Reading a minibinder interface on a Tle1-like phospholipase

The binder covers a largely nonpolar stretch of helices, along with neighbouring loops, on the catalytic domain of a Tle1-like type VI secretion phospholipase effector from Mycobacteriaceae. All structures and outcomes here are computed, and none has been checked by experiment.

Target sequence: MTMGKNIVICFDGTGNQIRAAGNTNVVRGYDMVIHDQTDRQISYYDPGVGTDPAIGTYAPAGQFVARILGFAFGIGLRAKLAQAYTYLIERWQPGDRIFIFGFSRGAFCARGLAGLLNSVGMLRPGSQNLVPYAVSLYAQSCASWSPERWDQLHSFSRTLARREDGKFAIPITYLGLWDTVSAPGIFKRNMQWPYAPSVPNAQAGRHAVSIDEKRRPYREYLIKSLGDERLVDEAWFAGIHSDIGGDYADDDRLSDIALKWVIEGAAEHGLLVNTEKYQRYCSVEPTYAMGKIHRVNWLWALLIFRRRHIPDGAWIHASVADRMTEDKSYRPPLPEHTAIVDAQWATPATDIRM

Starting binder, 79 residues: SREKRLRETLAVLVILIRPDFDRFVVMAALSELAMYINEDDVRILRRRLLKKARNEEEREKAKRIIKILRRKVREKEAQ

A model of the two together, with the target as the first chain:
């Protein structure tokens, strides 16, 4: 019996360079995975497209700026999708297990790659010249999908994609996400990527969502339910966008909690993780629940903020409840019905199976 | 008006000289901006953008971006 290898795809969302401190959870996750056993696990890292502009700083030109940069981010995300898909085409074999991680717009790209693999499948090795066409068919800029566009996509897939057991949809073993956001400001117009909302080919996953993010360009992009089943676990965490996905050098305790939760889910599904690095990054303590919730630049406060809506029945990470107990002033607007998850989150990192 | 178009374009360019934008985003933005301006406009934008650069890193990026933008404008006008 031939054992498949793990293929780990990491999409960062900030365009960050790897640094001594203040790295994102995507970089930290990438650092934790095993890289020196390429017959068992290979990996791919993409630094992402960059951060949202400070639209309020250029208020007289704000709508034009938003339009141009929204368009450019859309093109940039498609290019990142194409690069990761090419990586997979060249290296994937039937039986391989795909793990995809992403933060912010990189999380949207992660979900887009999963959706591309669900709708088109995997092209044959040596077909990298066809990747731009596949991505152009999949990642349309239009507001809705016509039957003609679906026919084109499916016809392309039938002709050019590999089949496994008569199917071309490729399963995603694990989808690890920190606080997905889509296009800035004009989502409905430009970002109708099939299956990105629901990711039906993800066999497992965890999506850590920020409670306290209020900036309108960073609106949440939740996993759409497929009836009563949810294969990607979605839980809400205390903190703003980068408190969940990392990037703060001064206090990363909140992002450590979200990092641990997402990575442990992946390890439970076979991700090969370096034990020493896991212990270094994921040895959280109960006091981490009181990590700093960072504040946004005061210029953003001159714009209308909009608090995120936590849906009824949401999963709330246990560290949120712990924070509410220790800090009487922290009272996020939780719905009437919630589930508290990961009650043992502060357990020493040495307990995980690696 | 032309001045409004120049001000809007400059606002985008000032944002693009920040060091944390990916090259694909920069290139896509410049391609789109090229549709709104001509080569004379690029000369004006170069002067104004260099005045807005806050340090040498931004000044060097501004020079690179303007060179690319001028090329894209010339390509559009040749079509």
């Amino acid at each position: 019996m031939t054992m498949g290898k793990n293929i780990v795809i990491c999409f960062d969302g900030t365009g960050n360079q790897i640094r001594a401190a203040g790295n994102t959870n995507v970089v930290r996750g990438y650092d934790m995975v095993i890289h020196d056993q390429t017959d068992r696990q290979i990996s791919y890292y993409d630094p992402g497209v960059g951060t949202d502009p400070a639209i309020g700083t250029y208020a007289p030109a704000g709508q034009f700026v938003a339009r141009i940069l929204g368009f450019a981010f859309g093109i940039g995300l498609r290019a990142k999708l194409a690069q990761a898909y090419t990586y997979l085409i060249e290296r994937w074999q039937p039986g391989d297990r795909i793990f995809i991680f992403g933060f912010s717009r990189g999380a949207f790209c992660a979900r887009g790659l999963a959706g591309l693999l669900n709708s088109v499948g995997m092209l044959r090795p040596g077909s990298q010249n066809l990747v731009p066409y596949a991505v152009s068919l999949y990642a349309q800029s239009c507001a809705s999908w016509s039957p003609e566009r679906w026919d084109q996509l499916h016809s392309f897939s039938r002709t050019l994609a590999r089949r496994e057991d008569g199917k071309f949809a490729i399963p995603i073993t694990y989808l690890g996400l920190w606080d997905t956001v889509s296009a800035p400001g004009i989502f409905k117009r430009n970002m109708q990527w099939p299956y990105a909302p629901s990711v039906p080919n993800a066999q497992a996953g965890r999506h850590a969502v920020s409670i306290d993010e209020k900036r309108r360009p960073y609106r949440e992009y939740l996993i759409k339910s497929l009836g009563d089943e949810r294969l990607v676990d979605e839980a809400w965490f205390a903190g703003i966008h980068s408190d969940i996905g990392g990037d703060y050098a001064d206090d990363d305790r909140l992002s450590d909690i979200a990092l641990k939760w997402v990575i442990e889910g992946a390890a439970e599904h076979g991700l090969l993780v370096n034990t020493e690095k896991y212990q270094r990054y994921c040895s959280v303590e109960p006091t981490y629940a009181m990590g700093k919730i960072h504040r946004v630049n005061w210029l953003w406060a001159l714009l209308i903020f909009r608090r995120r809506h936590i849906p009824d029945g949401a999963w709330i990470h246990a560290s949120v409840a712990d924070r509410m107990t220790e800090d009487k002033s922290y009272r996020p607007p939780l719905p009437e019905h919630t589930a508290i998850v990961d009650a043992q989150w502060a357990t020493p990192a040495t307990d995980i199976r690696m | 008006s032309r001045e409004k178009r120049l001000r809007e374009t400059l606002a985008v360019l000032v944002i693009l000289i920040r060091p944390d934008f990916d090259r694909f985003v920069v290139m896509a933005a410049l391609s789109e901006l090229a549709m709104y301006i001509n080569e004379d406009d690029v000369r004006i934008l170069r002067r104004r953008l260099l005045k807005k650069a806050r340090n040498e890193e931004e000044r060097e990026k501004a020079k690179r971006i303007i060179k690319i933008l001028r090329r894209k404008v010339r390509e559009k006008e040749a079509q």

Each trial mutates the template, meaning the best design so far. Mutated residues always belong to the binder, and the residues they touch belong to the target.

Binder loop residue Asp22 forms a backbone hydrogen bond with the target's Val49 and a salt bridge with Lys80. What does Asp22 to Tyr do?

Prediction: The variant ranks far lower, with no reliable pose. A bulky neutral ring cannot form the salt bridge and may crowd the loop.

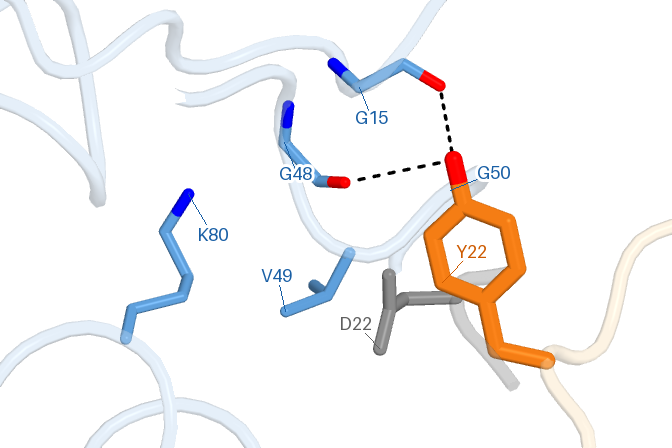
Asp22 to Tyr near target Val49 and Lys80, with the old side chain gray, the new one orange and target residues blue. Here and below, any dashes link polar atoms that lie close in one sampled model; some don't hold up in repeat predictions, and the text doesn't count them.

Glu32, in the binder's second helix, lies against Ile68 and Phe71. How does Glu32 to Phe fare?

Prediction: Predicted binding is weaker. The ring reaches the same partners, but binder Leu33 loses Ile68, so the added bulk may disturb neighbouring packing.

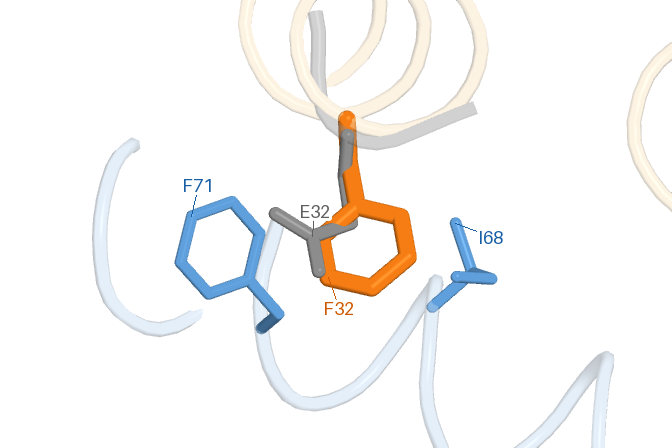
Glu32 to Phe beside target Ile68 and Phe71.

Arg23, early in that helix, only grazes Gln83. What follows from Arg23 to Glu?

Prediction: The rank is about the same. Glutamate brushes Asn16 instead, and charge seems to matter little at this fringe.

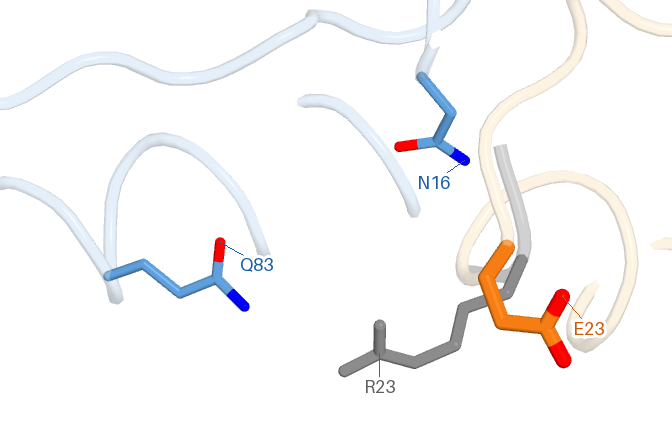
Arg23 to Glu with target Asn16 and Gln83.

Leu33, also in the second helix, rests on Phe64 and Ile68. What about Leu33 to Gln?

Prediction: The design is predicted to bind much worse, and its placement becomes uncertain. Burying a polar amide against these greasy side chains is probably costly.

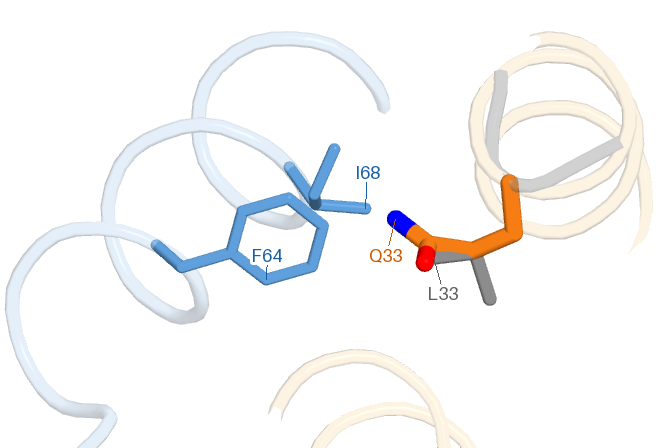
Leu33 to Gln, overlaid, beside target Phe64 and Ile68.

Pro19, in the loop between the first two helices, has no lasting hold on the target. How does Pro19 to Met compare?

Prediction: It ranks higher and becomes the template. Met19 reaches Thr51 and Ile55, although binder Ile15 loses Pro53. The long, flexible side chain likely covers surface that proline cannot reach.

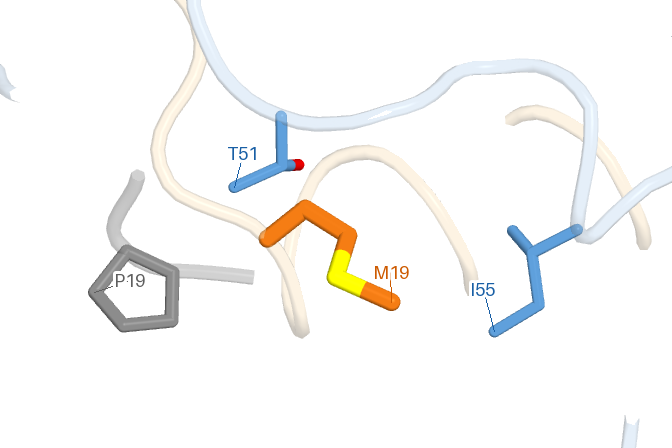
Pro19 to Met, overlaid, with target Thr51 and Ile55.

Loop residue Phe21 now touches Gly50, Thr51 and Phe73, while Leu33 still meets Phe64 and Ile68. What happens with Phe21 to Asp plus Leu33 to Phe?

Prediction: Together they are predicted to destabilize the complex severely, leaving no dependable pose. Charge beside Phe73 or crowding at position 33 could be responsible; the pair cannot tell us which.

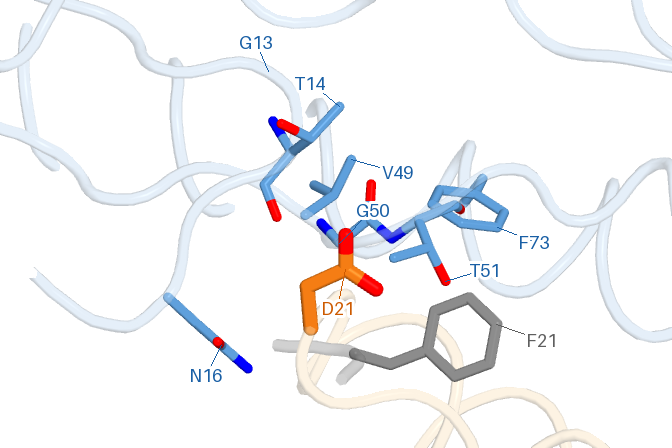
Phe21 to Asp, overlaid, near target Gly50, Thr51 and Phe73.

Take Phe21 again, with those same partners, and Asp22, which holds Val49 and Lys80. What comes of Phe21 to Ile with Asp22 to Lys?

Prediction: The rank falls steeply, and no trustworthy pose emerges. Lysine may repel the target's Lys80, but the aromatic ring disappears too, so neither mutation can be singled out.

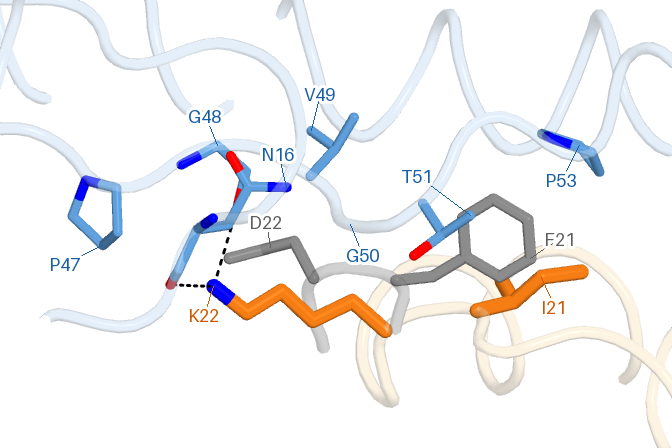
Phe21 to Ile and Asp22 to Lys near target Val49, Gly50 and Thr51.

Ala28, midway along the second helix, sits against Ala72 and Ile75. How does Ala28 to Leu turn out?

Prediction: Predicted binding is far weaker, with no settled placement. The helices probably approach too closely here to admit leucine.

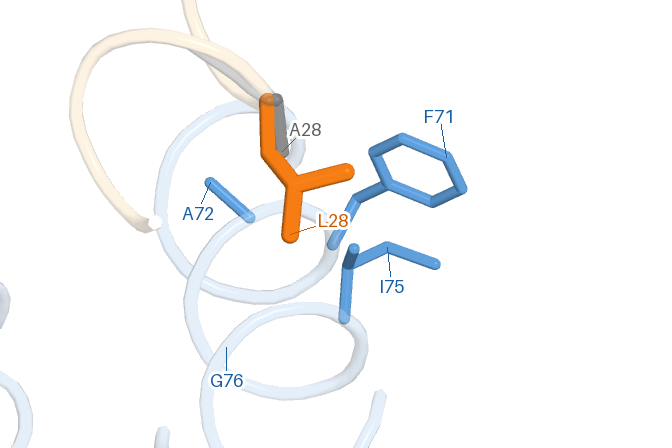
Ala28 to Leu, overlaid, with target Phe71, Ala72, Ile75 and Gly76.

Return to Glu32 and its partners Ile68 and Phe71. What does Glu32 to Gln do?

Prediction: This design is predicted to bind better and takes over as the template. Gln32 keeps Phe71, though not Ile68 in this model. Elsewhere, binder Ile15 gains Pro53 and Tyr58, Met19 gains Pro53, and Phe24 loses Gln83. Removing a charge beside nonpolar residues, without adding phenylalanine's bulk, plausibly explains the gain.

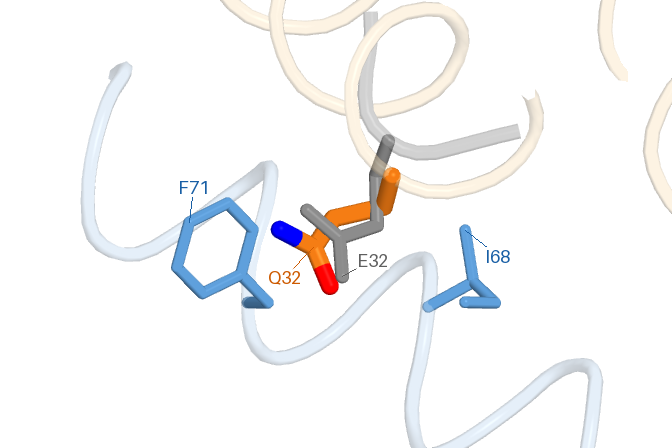
Glu32 to Gln beside target Ile68 and Phe71.

In the second helix, Phe24 leans on Ala79, and Ala28 on Ala72 and Ile75. What of Phe24 to Tyr with Ala28 to Gly?

Prediction: The pair leaves the rank essentially unchanged. Tyr24 retains Ala79, while Gly28 only skims its partners. Both may be tolerated, or their effects may cancel.

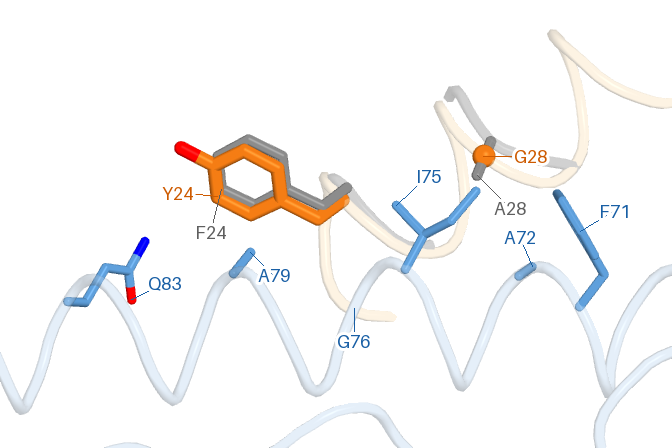
Phe24 to Tyr and Ala28 to Gly with target Ala72, Ile75 and Ala79.

Asp22 still bonds to the Val49 backbone and pairs with Lys80. How does Asp22 to Glu compare?

Prediction: It ranks far lower. Glu22 keeps the salt bridge and touches Gly48 and Val49, but the backbone bond is gone. Binder Ile15 trades Pro53, Tyr58 and Val65 for Ala59, while Met19 meets Thr51 and Asp20 bonds to that residue's backbone. One extra methylene apparently shifts the loop and the first helix, so charge alone seems insufficient.

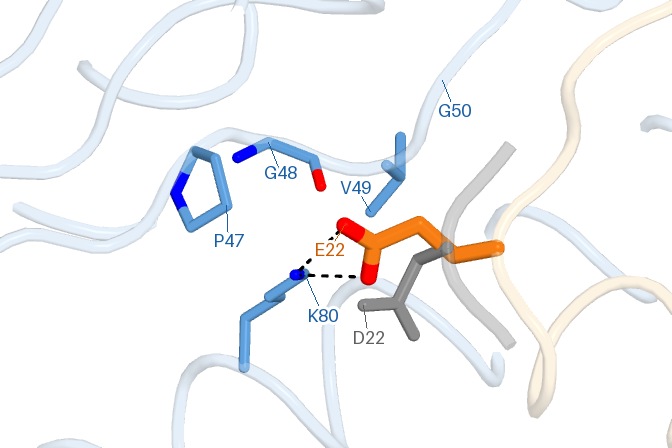
Asp22 to Glu near target Gly48, Val49 and Lys80.

Val14, in the first helix, touches Tyr58. What results from Val14 to Ile?

Prediction: Predicted binding holds steady. Ile14 meets the same ring, and its extra carbon seems to add nothing useful.

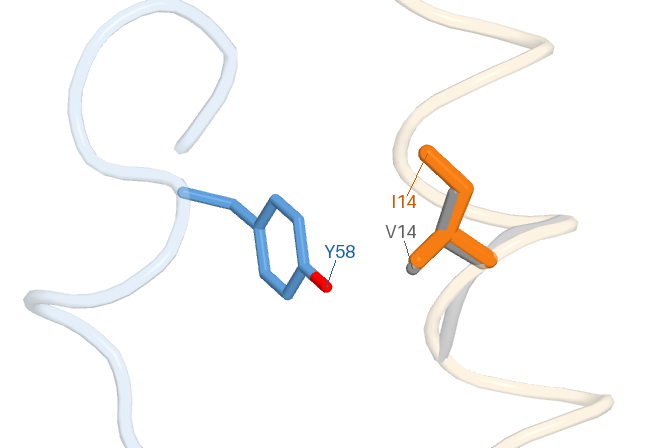
Val14 to Ile beside target Tyr58.

Ala11, in the first helix, contacts Tyr58, and Phe21 in the loop contacts Phe73. What happens with Ala11 to Val and Phe21 to Tyr?

Prediction: The pair is predicted to stabilize the complex, and both enter the template. Val11 now rests on Ala61. Tyr21 keeps Phe73, touches Gly50 and hydrogen-bonds to the Thr51 backbone. Fuller packing, the new bond, or both may account for the gain.

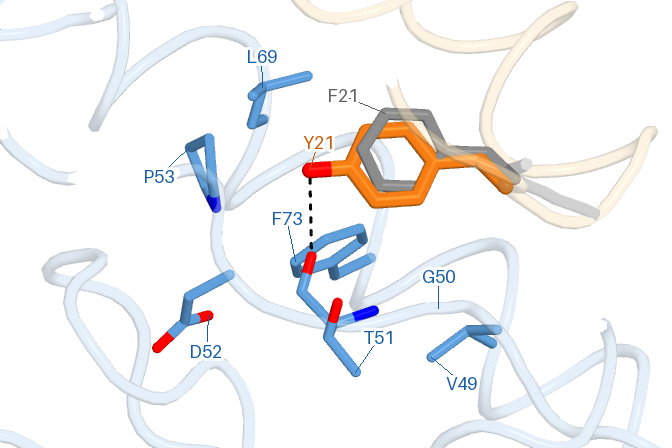
Phe21 to Tyr with target Gly50, Thr51 and Phe73.

Lys61, in the binder's fourth helix, makes no sustained contact with the target. What does Lys61 to Asp do?

Prediction: The rank hardly moves. Aspartate finds no steady partner either, which probably explains the indifference to charge.

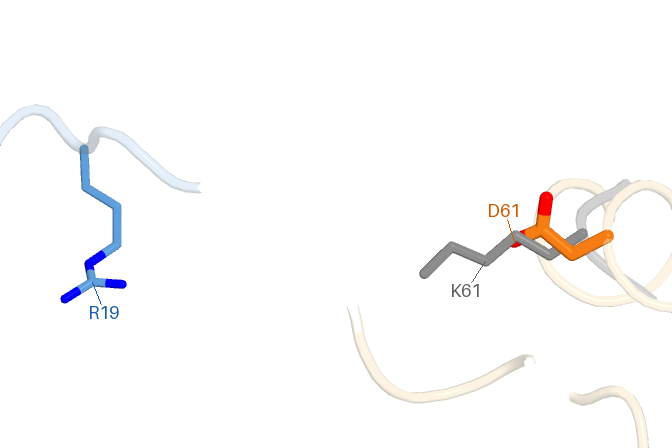
Lys61 to Asp with target Arg19.

In the current template, Val14 has no consistent partner. How does Val14 to Arg fare?

Prediction: It is predicted to bind about equally well. Arg14 gains no lasting contact, and binder Ile15 loses Tyr58 without evident cost. Position 14 appears peripheral.

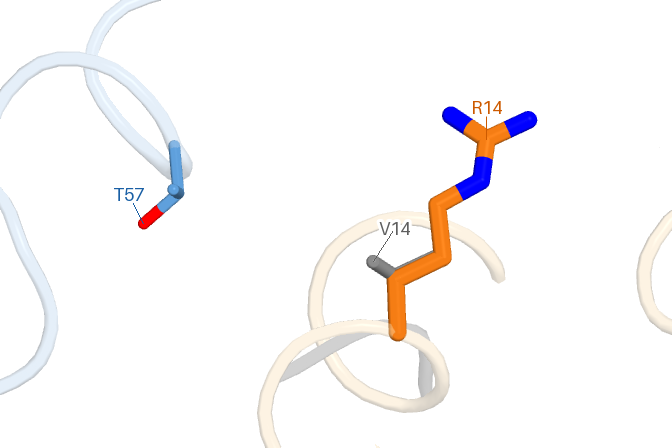
Val14 to Arg with target Thr57.

Consider Ala28 again, against Ala72 and Ile75. What follows from Ala28 to Asn?

Prediction: The variant ranks lower. Asn28 keeps both partners, but likely brings unwelcome bulk and polarity into a tight nonpolar space. That fits leucine's result and the apparent tolerance of glycine.

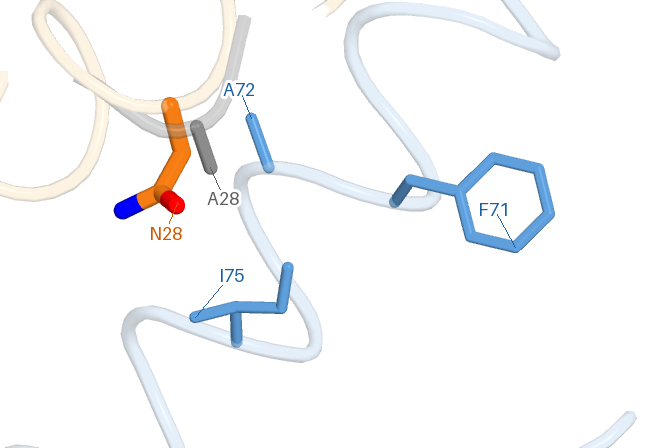
Ala28 to Asn beside target Phe71, Ala72 and Ile75.

Leu16, in the first helix, makes glancing contact with Leu69. What about Leu16 to Val?

Prediction: Predicted binding is much the same. The shorter valine loses that contact, which presumably contributed little.

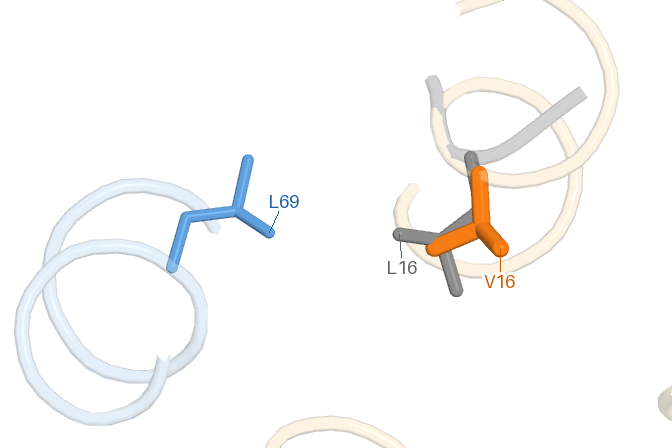
Leu16 to Val with target Leu69.

The best design carries Ala11 to Val, Pro19 to Met, Phe21 to Tyr and Glu32 to Gln. It ranks far higher than the start, and its interface is predicted with confidence.

Final binder: SREKRLRETLVVLVILIRMDYDRFVVMAALSQLAMYINEDDVRILRRRLLKKARNEEEREKAKRIIKILRRKVREKEAQ

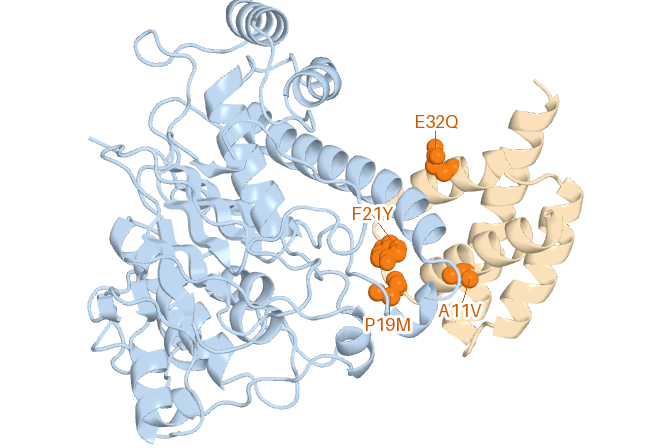
The final complex, with the target pale blue, the binder pale orange and side chains that differ from the start as orange spheres.

What, then, does this target want? The predictions favor nonpolar packing along its helices. Binder Val11, Val12 and Ile15 cover Ala61, Phe64, Val65, Ile68 and Leu69, while Phe24 and Val25 meet Ala79, Ala72 and Phe73. Glu8 and Tyr36 also lie against Phe64. Of these positions, 8, 12, 15, 25 and 36 go untested. Position 33 favors leucine over polar glutamine, position 28 a very small side chain, and position 32 a neutral amide over a charge or an aromatic ring.

In the binder's loop, the predictions favor methionine at 19, reaching the target's Pro53, and an aromatic ring at 21 against Phe73, with tyrosine's support coming only from a paired trial. Position 22 calls for aspartate, which combines the Val49 backbone bond with the Lys80 salt bridge. Positions 14, 16, 23 and 61 tolerate the mutations tried. Above all, the predictions argue against replacing Asp22, even with glutamate, enlarging Ala28 or making Leu33 polar.